The target is a GrpB family protein from Pseudobutyrivibrio.

Target sequence: MELGLVEGTVKLCEHDSEWADEAARTIEYLKQLLKDQDILEYQHVGSTSINGIPAKPIIDIAAAISDESVVEKCKDTFEAEGFKYLGKVQDDDWMYYIGHPGQNDRTHHVHLVTAGSRTWKAYIAFRDYLNTFPDEAKKYEDIKRKAAEQNINKRKEYHKMKSPVIEELEMKAIEWFDAKDR

Starting binder sequence: GIFERLAALLREVVPSRAADHINVAKHMDEDEQQILFDKLEERKDTETEAELSDVVKRFFKQVFIY

Predicted complex (target, then binder):
């Protein structure tokens, strides 16, 4: 299993069925590590949670927190295990990361996400939508491969190509997720 | 370099969130930092602090999440 993205690089790995197992082990580790905190739920999210498509070799875990105070309460525990705080990457989403000891890479992202937030829903909806509709997952795969192949050293063009496709898929996923709950 | 210019721009246009945004932005490569800089520069005279902070967060989502 190949894990780790060196800071400042572009890497796209073929889907590895061991990613789900690594995510499960990471969740069990986090449950024990944060057992005294108000963590309501853990989920494997992000592109490594979508079957059959390539992804950056980074495992994303979303952990549902009761409120923002949990982020500060977890800080010393995370840092003791070698996690670093990356920042508040979006509304209701505070990210920690860890890499290989002594390396300048990231292997795991842990998102502390407010339970019941739109951000939480978007993570779940995006994963579930693309796992339910292979043709939509193929759109995500195709744009990732095309952007990586044509722009390996041109990050500006890479993101410009991907952004509108991802935004459309996210909107569709949320709409689908909301409709199936009715 | 581009990071220092981006950090200065973030302090200017999103002062309430600049420290958080700068912490996240340092994990982007120089091209990504340049892209975000350009997006903010073209919008800074027409958009509110809240709108500019949303531009930053949407960009971070594309870089770190998707």
């Amino acid at each position: 299993m190949e894990l780790g993205l060196v800071e400042g690089t572009v890497k796209l790995c073929e889907h590895d069925s061991e990613w789900a197992d690594e995510a499960a082990r990471t969740i069990e580790y986090l449950k024990q590590l944060l057992k005294d905190q108000d963590i309501l739920e853990y989920q494997h999210v992000g592109s490594t949670s979508i079957n059959g498509i390539p992804a950056k070799p980074i495992i994303d875990i979303a952990a549902a927190i009761s409120d923002e105070s949990v982020v500060e309460k977890c800080k010393d525990t995370f840092e003791a295990e070698g996690f670093k705080y990356l920042g508040k990457v979006q509304d209701d989403d505070w990210m920690y990361y860890i890499g290989h000891p002594g390396q300048n890479d990231r292997t795991h992202h842990v998102h502390l996400v407010t339970a019941g937030s739109r951000t939480w829903k978007a993570y779940i909806a995006f994963r579930d939508y693309l796992n339910t509709f292979p043709d939509e997952a193929k759109k995500y795969e195709d744009i990732k491969r095309k952007a990586a192949e044509q722009n390996i050293n041109k990050r500006k063009e890479y993101h410009k190509m991907k952004s509108p496709v991802i935004e459309e898929l996210e909107m569709k996923a949320i709409e689908w997720f909301d409709a199936k709950d009715r | 370099g581009i990071f220092e210019r981006l950090a200065a721009l973030l302090r200017e246009v999103v002062p309430s969130r600049a420290a958080d945004h700068i912490n996240v932005a340092k994990h982007m490569d120089e091209d990504e930092q340049q892209i975000l800089f350009d997006k903010l520069e073209e919008r800074k005279d027409t958009e509110t602090e809240a709108e500019l902070s949303d531009v930053v967060k949407r960009f971070f989502k594309q870089v770190f999440i998707y």

All structures and binding outcomes here are computed predictions, and none has been checked by experiment.

## Variant 1: Ile35Glu

Ile35, in the binder's third helix, rests against Lys156 of the target. Replacing it with glutamate leaves predicted affinity about the same. Glu35 still lies against Lys156 and adds a salt bridge to the target's Lys160, but binder Asp29 loses its salt bridge to target Arg155. The gain and the loss may cancel. The starting design remains the parent sequence, on which the next mutation is made.

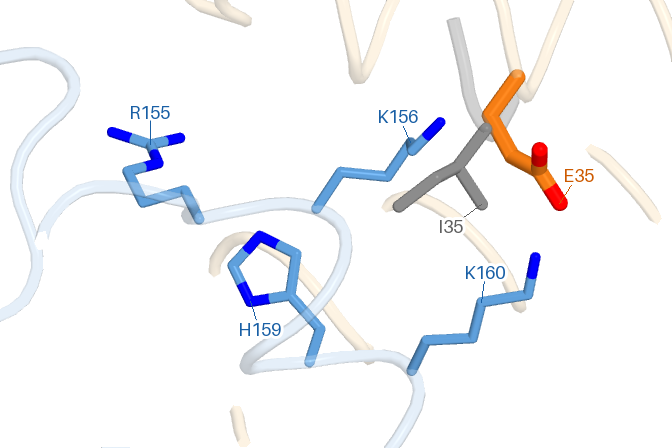
Ile35Glu near target Arg155, Lys156, His159 and Lys160, with the old side chain in gray, the new one in orange and target residues in blue. Each close-up shows one of several predicted models, with close polar atoms joined by dashes; only those that persist from model to model count as bonds in the text.

## Variant 2: Gln62Asn

In the binder's fourth helix, Gln62 lies against the target's Ser163 and Ile166. With asparagine, one methylene shorter, computed binding holds steady. Asn62 gives up that packing and hydrogen-bonds to Ser163, apparently an even exchange. The parent sequence keeps Gln62.

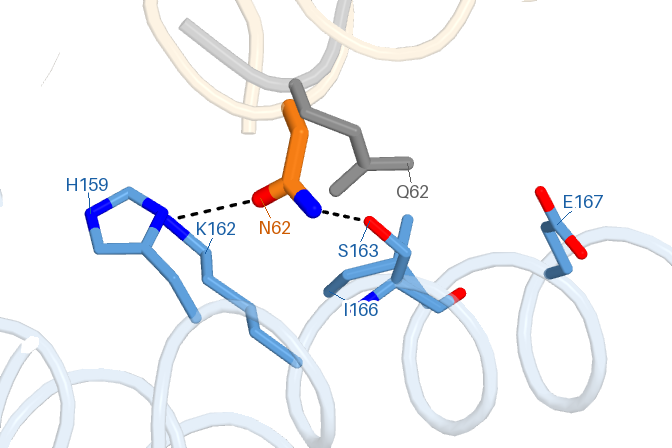
Gln62Asn with the target's His159, Lys162, Ser163, Ile166 and Glu167.

## Variant 3: Ile65Val

Ile65, near the end of the same helix, touches target His111 and Tyr123. The valine variant is level with the parent sequence by the score and is not adopted. The smaller side chain keeps Tyr123 but no longer reaches His111, which suggests that the His111 contact is dispensable.

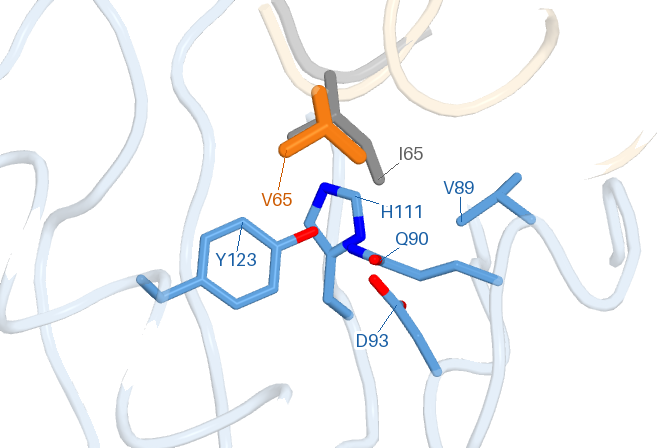
Ile65Val among target Val89, Gln90, Asp93, His111 and Tyr123.

## Variant 4: Tyr66Arg

The binder's C-terminal Tyr66 sits against target Phe126 and Ile166, with hydrogen bonds from its side chain to Glu170 and from its backbone to Lys162. Arginine here makes little difference to predicted affinity. Arg66 retains Ile166 and forms a salt bridge with Glu170, while the Phe126 and Lys162 contacts disappear. The charge pair may just make up for the missing ring. Tyr66 stays.

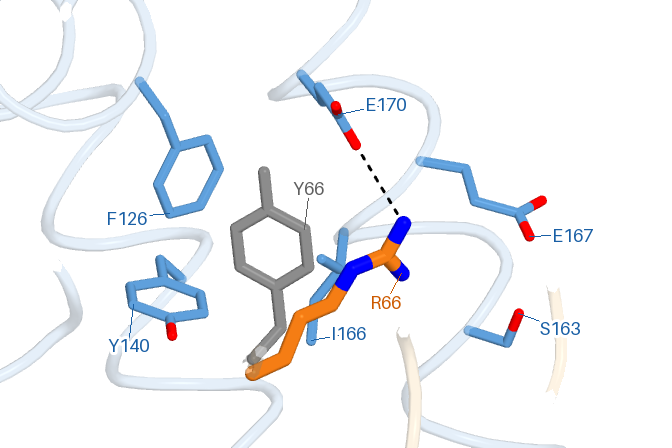
Tyr66Arg beside Phe126, Tyr140, Ser163, Ile166, Glu167 and Glu170 of the target.

## Variant 5: Lys57Gln

Lys57, in the fourth helix, lies along target Gln90 and Asp91 and forms a salt bridge with the latter. Mutation to glutamine is predicted to strengthen binding. Gln57 remains against Gln90 and hydrogen-bonds to both the side chain and the backbone of Asp91.

An amide can donate and accept hydrogen bonds, and it probably fits this target loop more precisely than the flexible lysine does. An exposed salt bridge is often worth little because water competes for both charges. This variant becomes the parent sequence.

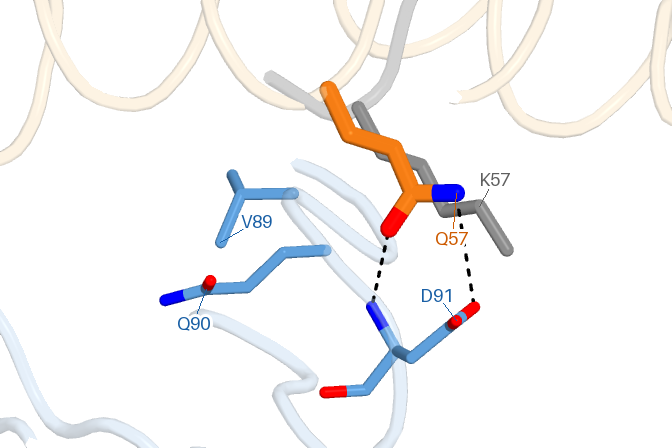
Lys57Gln next to the target's Val89, Gln90 and Asp91.

## Variant 6: Gln62Ala

Binder Gln62, which touches target Ser163 and Ile166, is now trimmed to alanine. Computed binding is essentially unchanged. Ala62 only grazes the target's His159, Lys162 and Ser163, and binder Tyr66 loses contact with target Glu170. Since glutamine, asparagine and alanine all perform alike, this side chain seems to contribute little. The mutation is not carried forward.

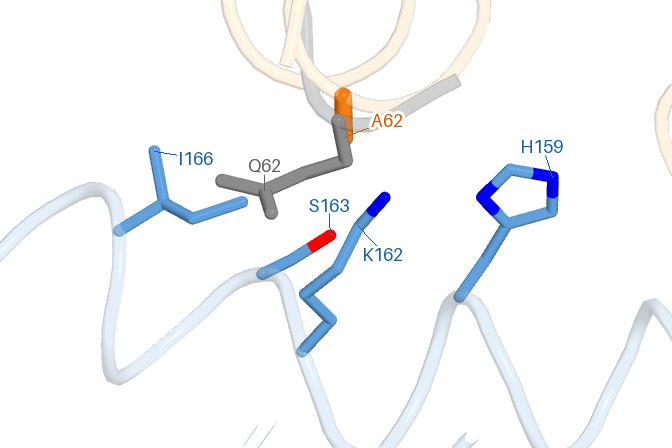
Gln62Ala with target His159, Lys162, Ser163 and Ile166.

## Variant 7: His27Pro

His27, in the binder's second helix, rests on Leu86 and Tyr97 in the target's strands. With proline in its place, predicted affinity decreases. Pro27 keeps Leu86 but loses Tyr97. Proline also lacks the backbone NH used in helical hydrogen bonding, so either its short reach or strain in the helix could be responsible. The parent sequence retains His27.

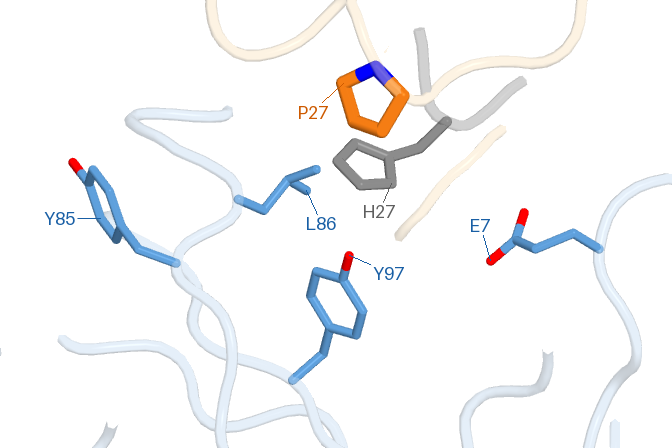
His27Pro near the target's Glu7, Tyr85, Leu86 and Tyr97.

## Variant 8: Arg17Ile

Arg17 lies in a binder loop, close to the like-charged target Lys88 and, in the current parent sequence, salt-bridged to target Asp91. The isoleucine variant is inferior by the score. Ile17 makes no lasting contact with the target, and binder Asp20 comes away from Lys88. The bridge to Asp91 and the nearby packing seem to be worth more than relief from charge repulsion, and Arg17 is kept.

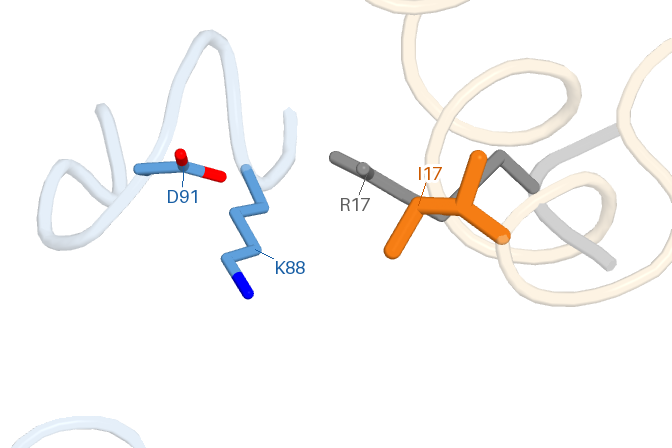
Arg17Ile with Lys88 and Asp91 of the target.

## Variant 9: Phe59Tyr

Phe59, in the fourth helix, leans on the target's His159. Adding a hydroxyl to make tyrosine has no clear effect on computed binding. Tyr59 has no persistent contact with the target, so the contact with His159 is probably a minor one. The parent sequence is unchanged.

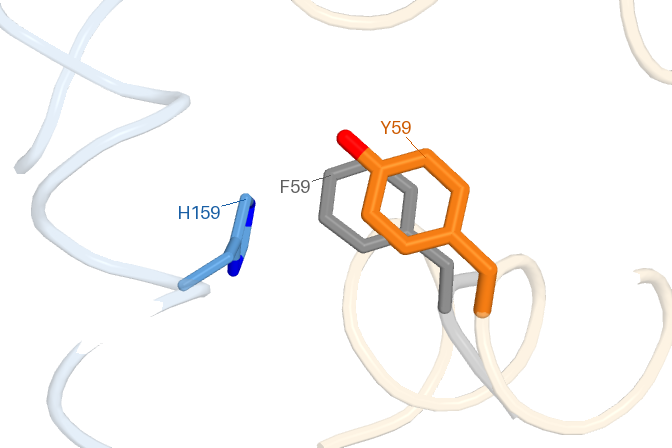
Phe59Tyr beside target His159.

## Variant 10: His27Arg

Binder His27, lying on target Leu86 and Tyr97, is this time replaced by arginine. Predicted affinity stays about where it was. Arg27 preserves both contacts and adds a hydrogen bond to Tyr97, although binder Val24 loses target Leu86 and the backbone of binder Phe64 loses a hydrogen bond to target Lys56.

Unlike proline, arginine suits a helix and is long enough to reach Tyr97, which may explain why it is tolerated. His27 remains in the parent sequence.

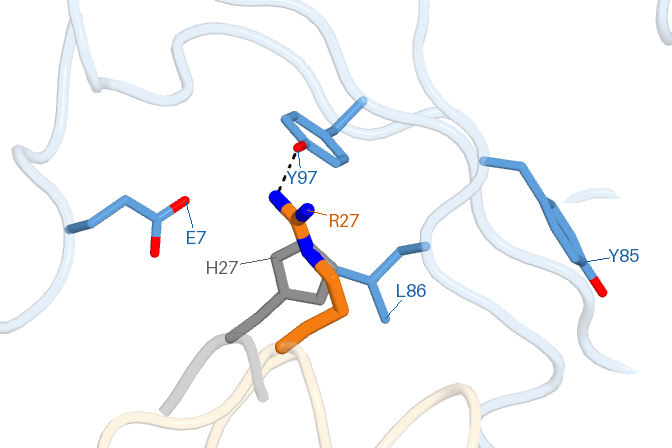
His27Arg among target Glu7, Tyr85, Leu86 and Tyr97.

## Variant 11: Lys39Arg

Lys39, in the binder's third helix, has no regular partner on the target. The score does not distinguish the arginine variant from the parent sequence. Arg39 merely brushes target Lys160, and a swap that conserves charge at the edge of the interface would be expected to matter little. Lys39 is retained.

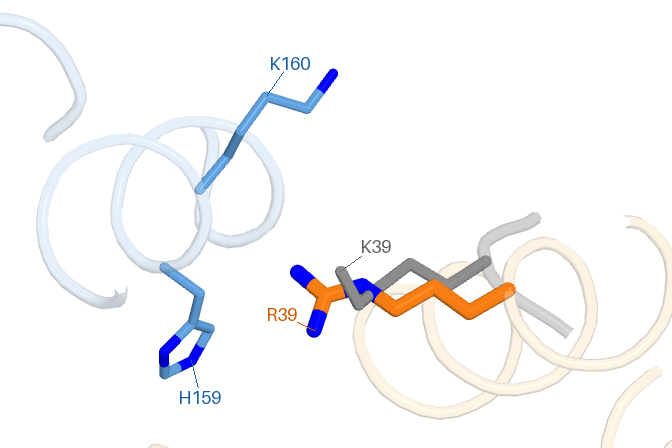
Lys39Arg near the target's His159 and Lys160.

## Variant 12: Val24Ile

Val24, in the second helix, nestles against the target strand formed by Leu86, Gly87, Lys88 and Val89. When it is enlarged to isoleucine, computed binding goes down. Ile24 loses Lys88, and the disturbance spreads: the binder's Arg17, Asp20 and Gln57 lose contacts with the target's Asp91, Lys88 and Gln90, respectively.

Valine probably fills the available space already, so an extra methylene may nudge the binder away from this strand and the adjoining loop. The parent sequence keeps Val24.

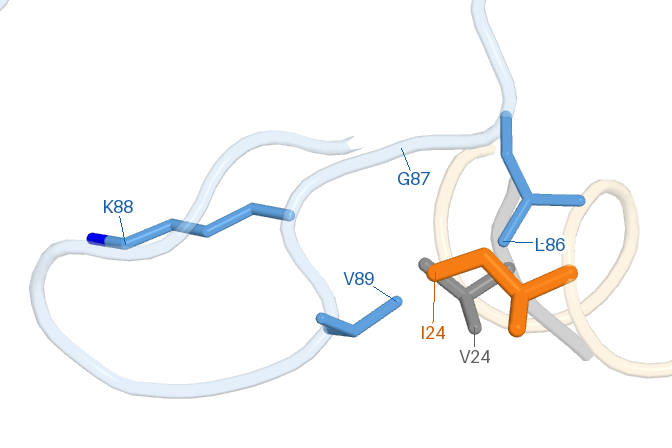
Val24Ile against target Leu86, Gly87, Lys88 and Val89.

## Variant 13: Tyr66Phe

In the current parent sequence, Tyr66 rests on target Phe126, Ile166 and Glu170 and hydrogen-bonds to Glu170. On mutation to phenylalanine, predicted affinity increases. Phe66 packs against the same residues without the hydrogen bond.

The site is largely nonpolar, and the hydroxyl may cost more to pull out of water than its bond repays. The arginine variant fits this reading, since its salt bridge to Glu170 brought no net gain when the ring was lost. Phe66 joins Gln57 in the parent sequence.

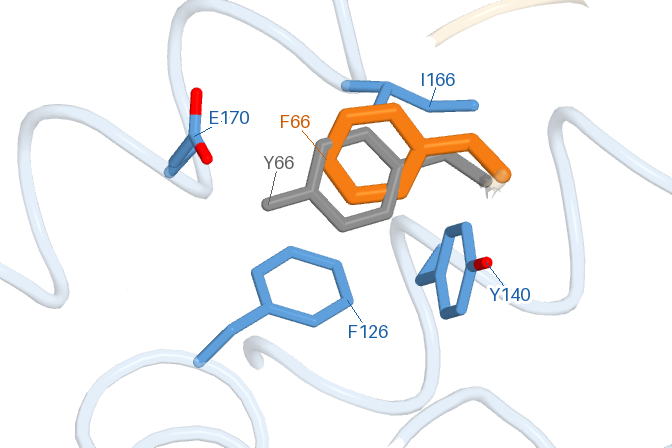
Tyr66Phe with the target's Phe126, Tyr140, Ile166 and Glu170.

## Variant 14: Gln57Lys

Binder Gln57 touches target Gln90 and hydrogen-bonds to the backbone and side chain of Asp91. Restoring lysine, now with Phe66 present, is predicted to weaken binding. Lys57 regains its salt bridge to Asp91 at the expense of those hydrogen bonds, and binder Ile65 loses target His111. The preference for glutamine thus holds with either aromatic residue at position 66, supporting the idea that the amide fits this loop better. Gln57 stays.

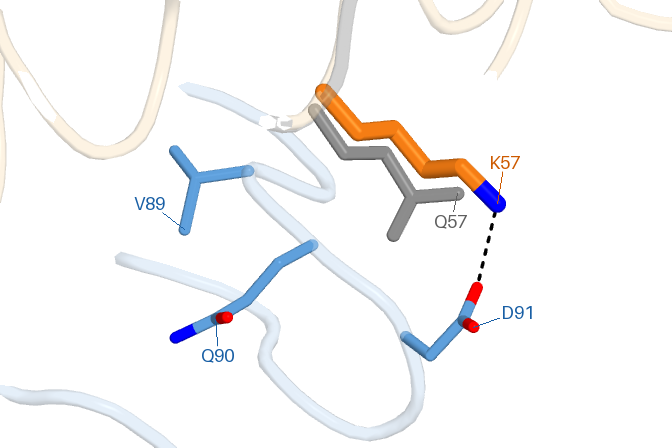
Gln57Lys beside target Val89, Gln90 and Asp91.

## Variant 15: Lys61Asn

Lys61, in the fourth helix, lies against target Gln90 and forms a salt bridge with target Glu170. With asparagine, computed binding drops sharply. Asn61 hydrogen-bonds to Gln90 but is uncharged and no longer reaches Glu170. Binder Arg58 also loses its salt bridge to target Glu167, and Phe66 loses contact with Glu170.

The long, charged lysine probably anchors this end of the binder to the acidic face of a target helix. Trading lysine for an amide therefore has opposite predicted effects at positions 57 and 61, just one helical turn apart. The mutation is not kept.

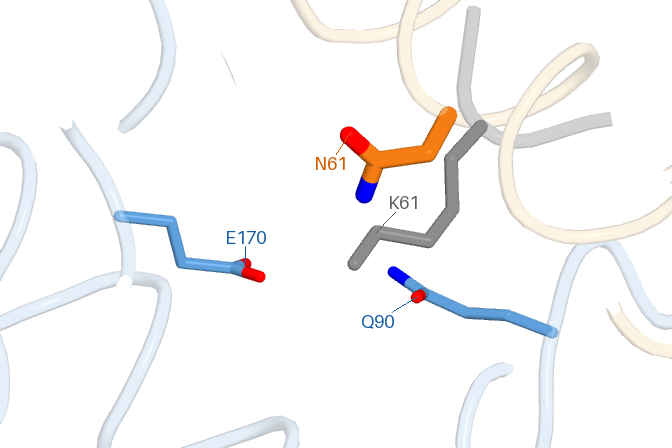
Lys61Asn with Gln90 and Glu170 of the target.

## What the target favors

The best design overall carries Lys57Gln and Tyr66Phe, and it is far superior to the starting design by the score.

Final binder sequence: GIFERLAALLREVVPSRAADHINVAKHMDEDEQQILFDKLEERKDTETEAELSDVVQRFFKQVFIF

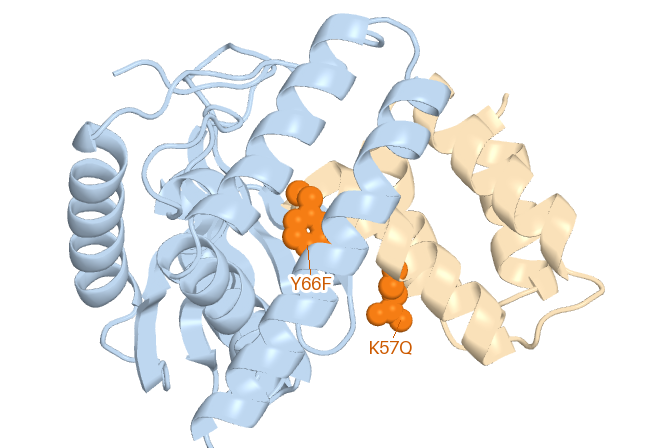
The whole final complex, with the target in pale blue, the binder in pale orange and the side chains that differ from the start as orange spheres.

The predictions favor a binder whose fourth helix and C-terminus link the target's strands to its helices. Position 61 does best with a long, positive side chain reaching target Glu170, alongside Arg58 paired with target Glu167. At position 57, glutamine hydrogen-bonded to target Asp91 is preferred to lysine. At position 66, a plain aromatic ring against target Phe126 and Ile166 is preferred to tyrosine or arginine.

Along the target's Leu86 to Asp91 stretch, the predictions favor a compact valine at binder position 24, histidine or arginine at 27, and an arginine at 17 that can reach Asp91. The binder's Asp29 and Glu32 pair with target Arg155, and Phe60 and Phe64 cover target Val89 and Leu86, but these positions were not varied and their importance is untested.

Binder positions 35, 39, 59, 62 and 65 tolerate the substitutions tried, with no predicted gain. The changes to avoid, according to the predictions, are extra bulk at 24, proline at 27, a nonpolar replacement for Arg17 and, above all, a short, neutral residue in place of Lys61.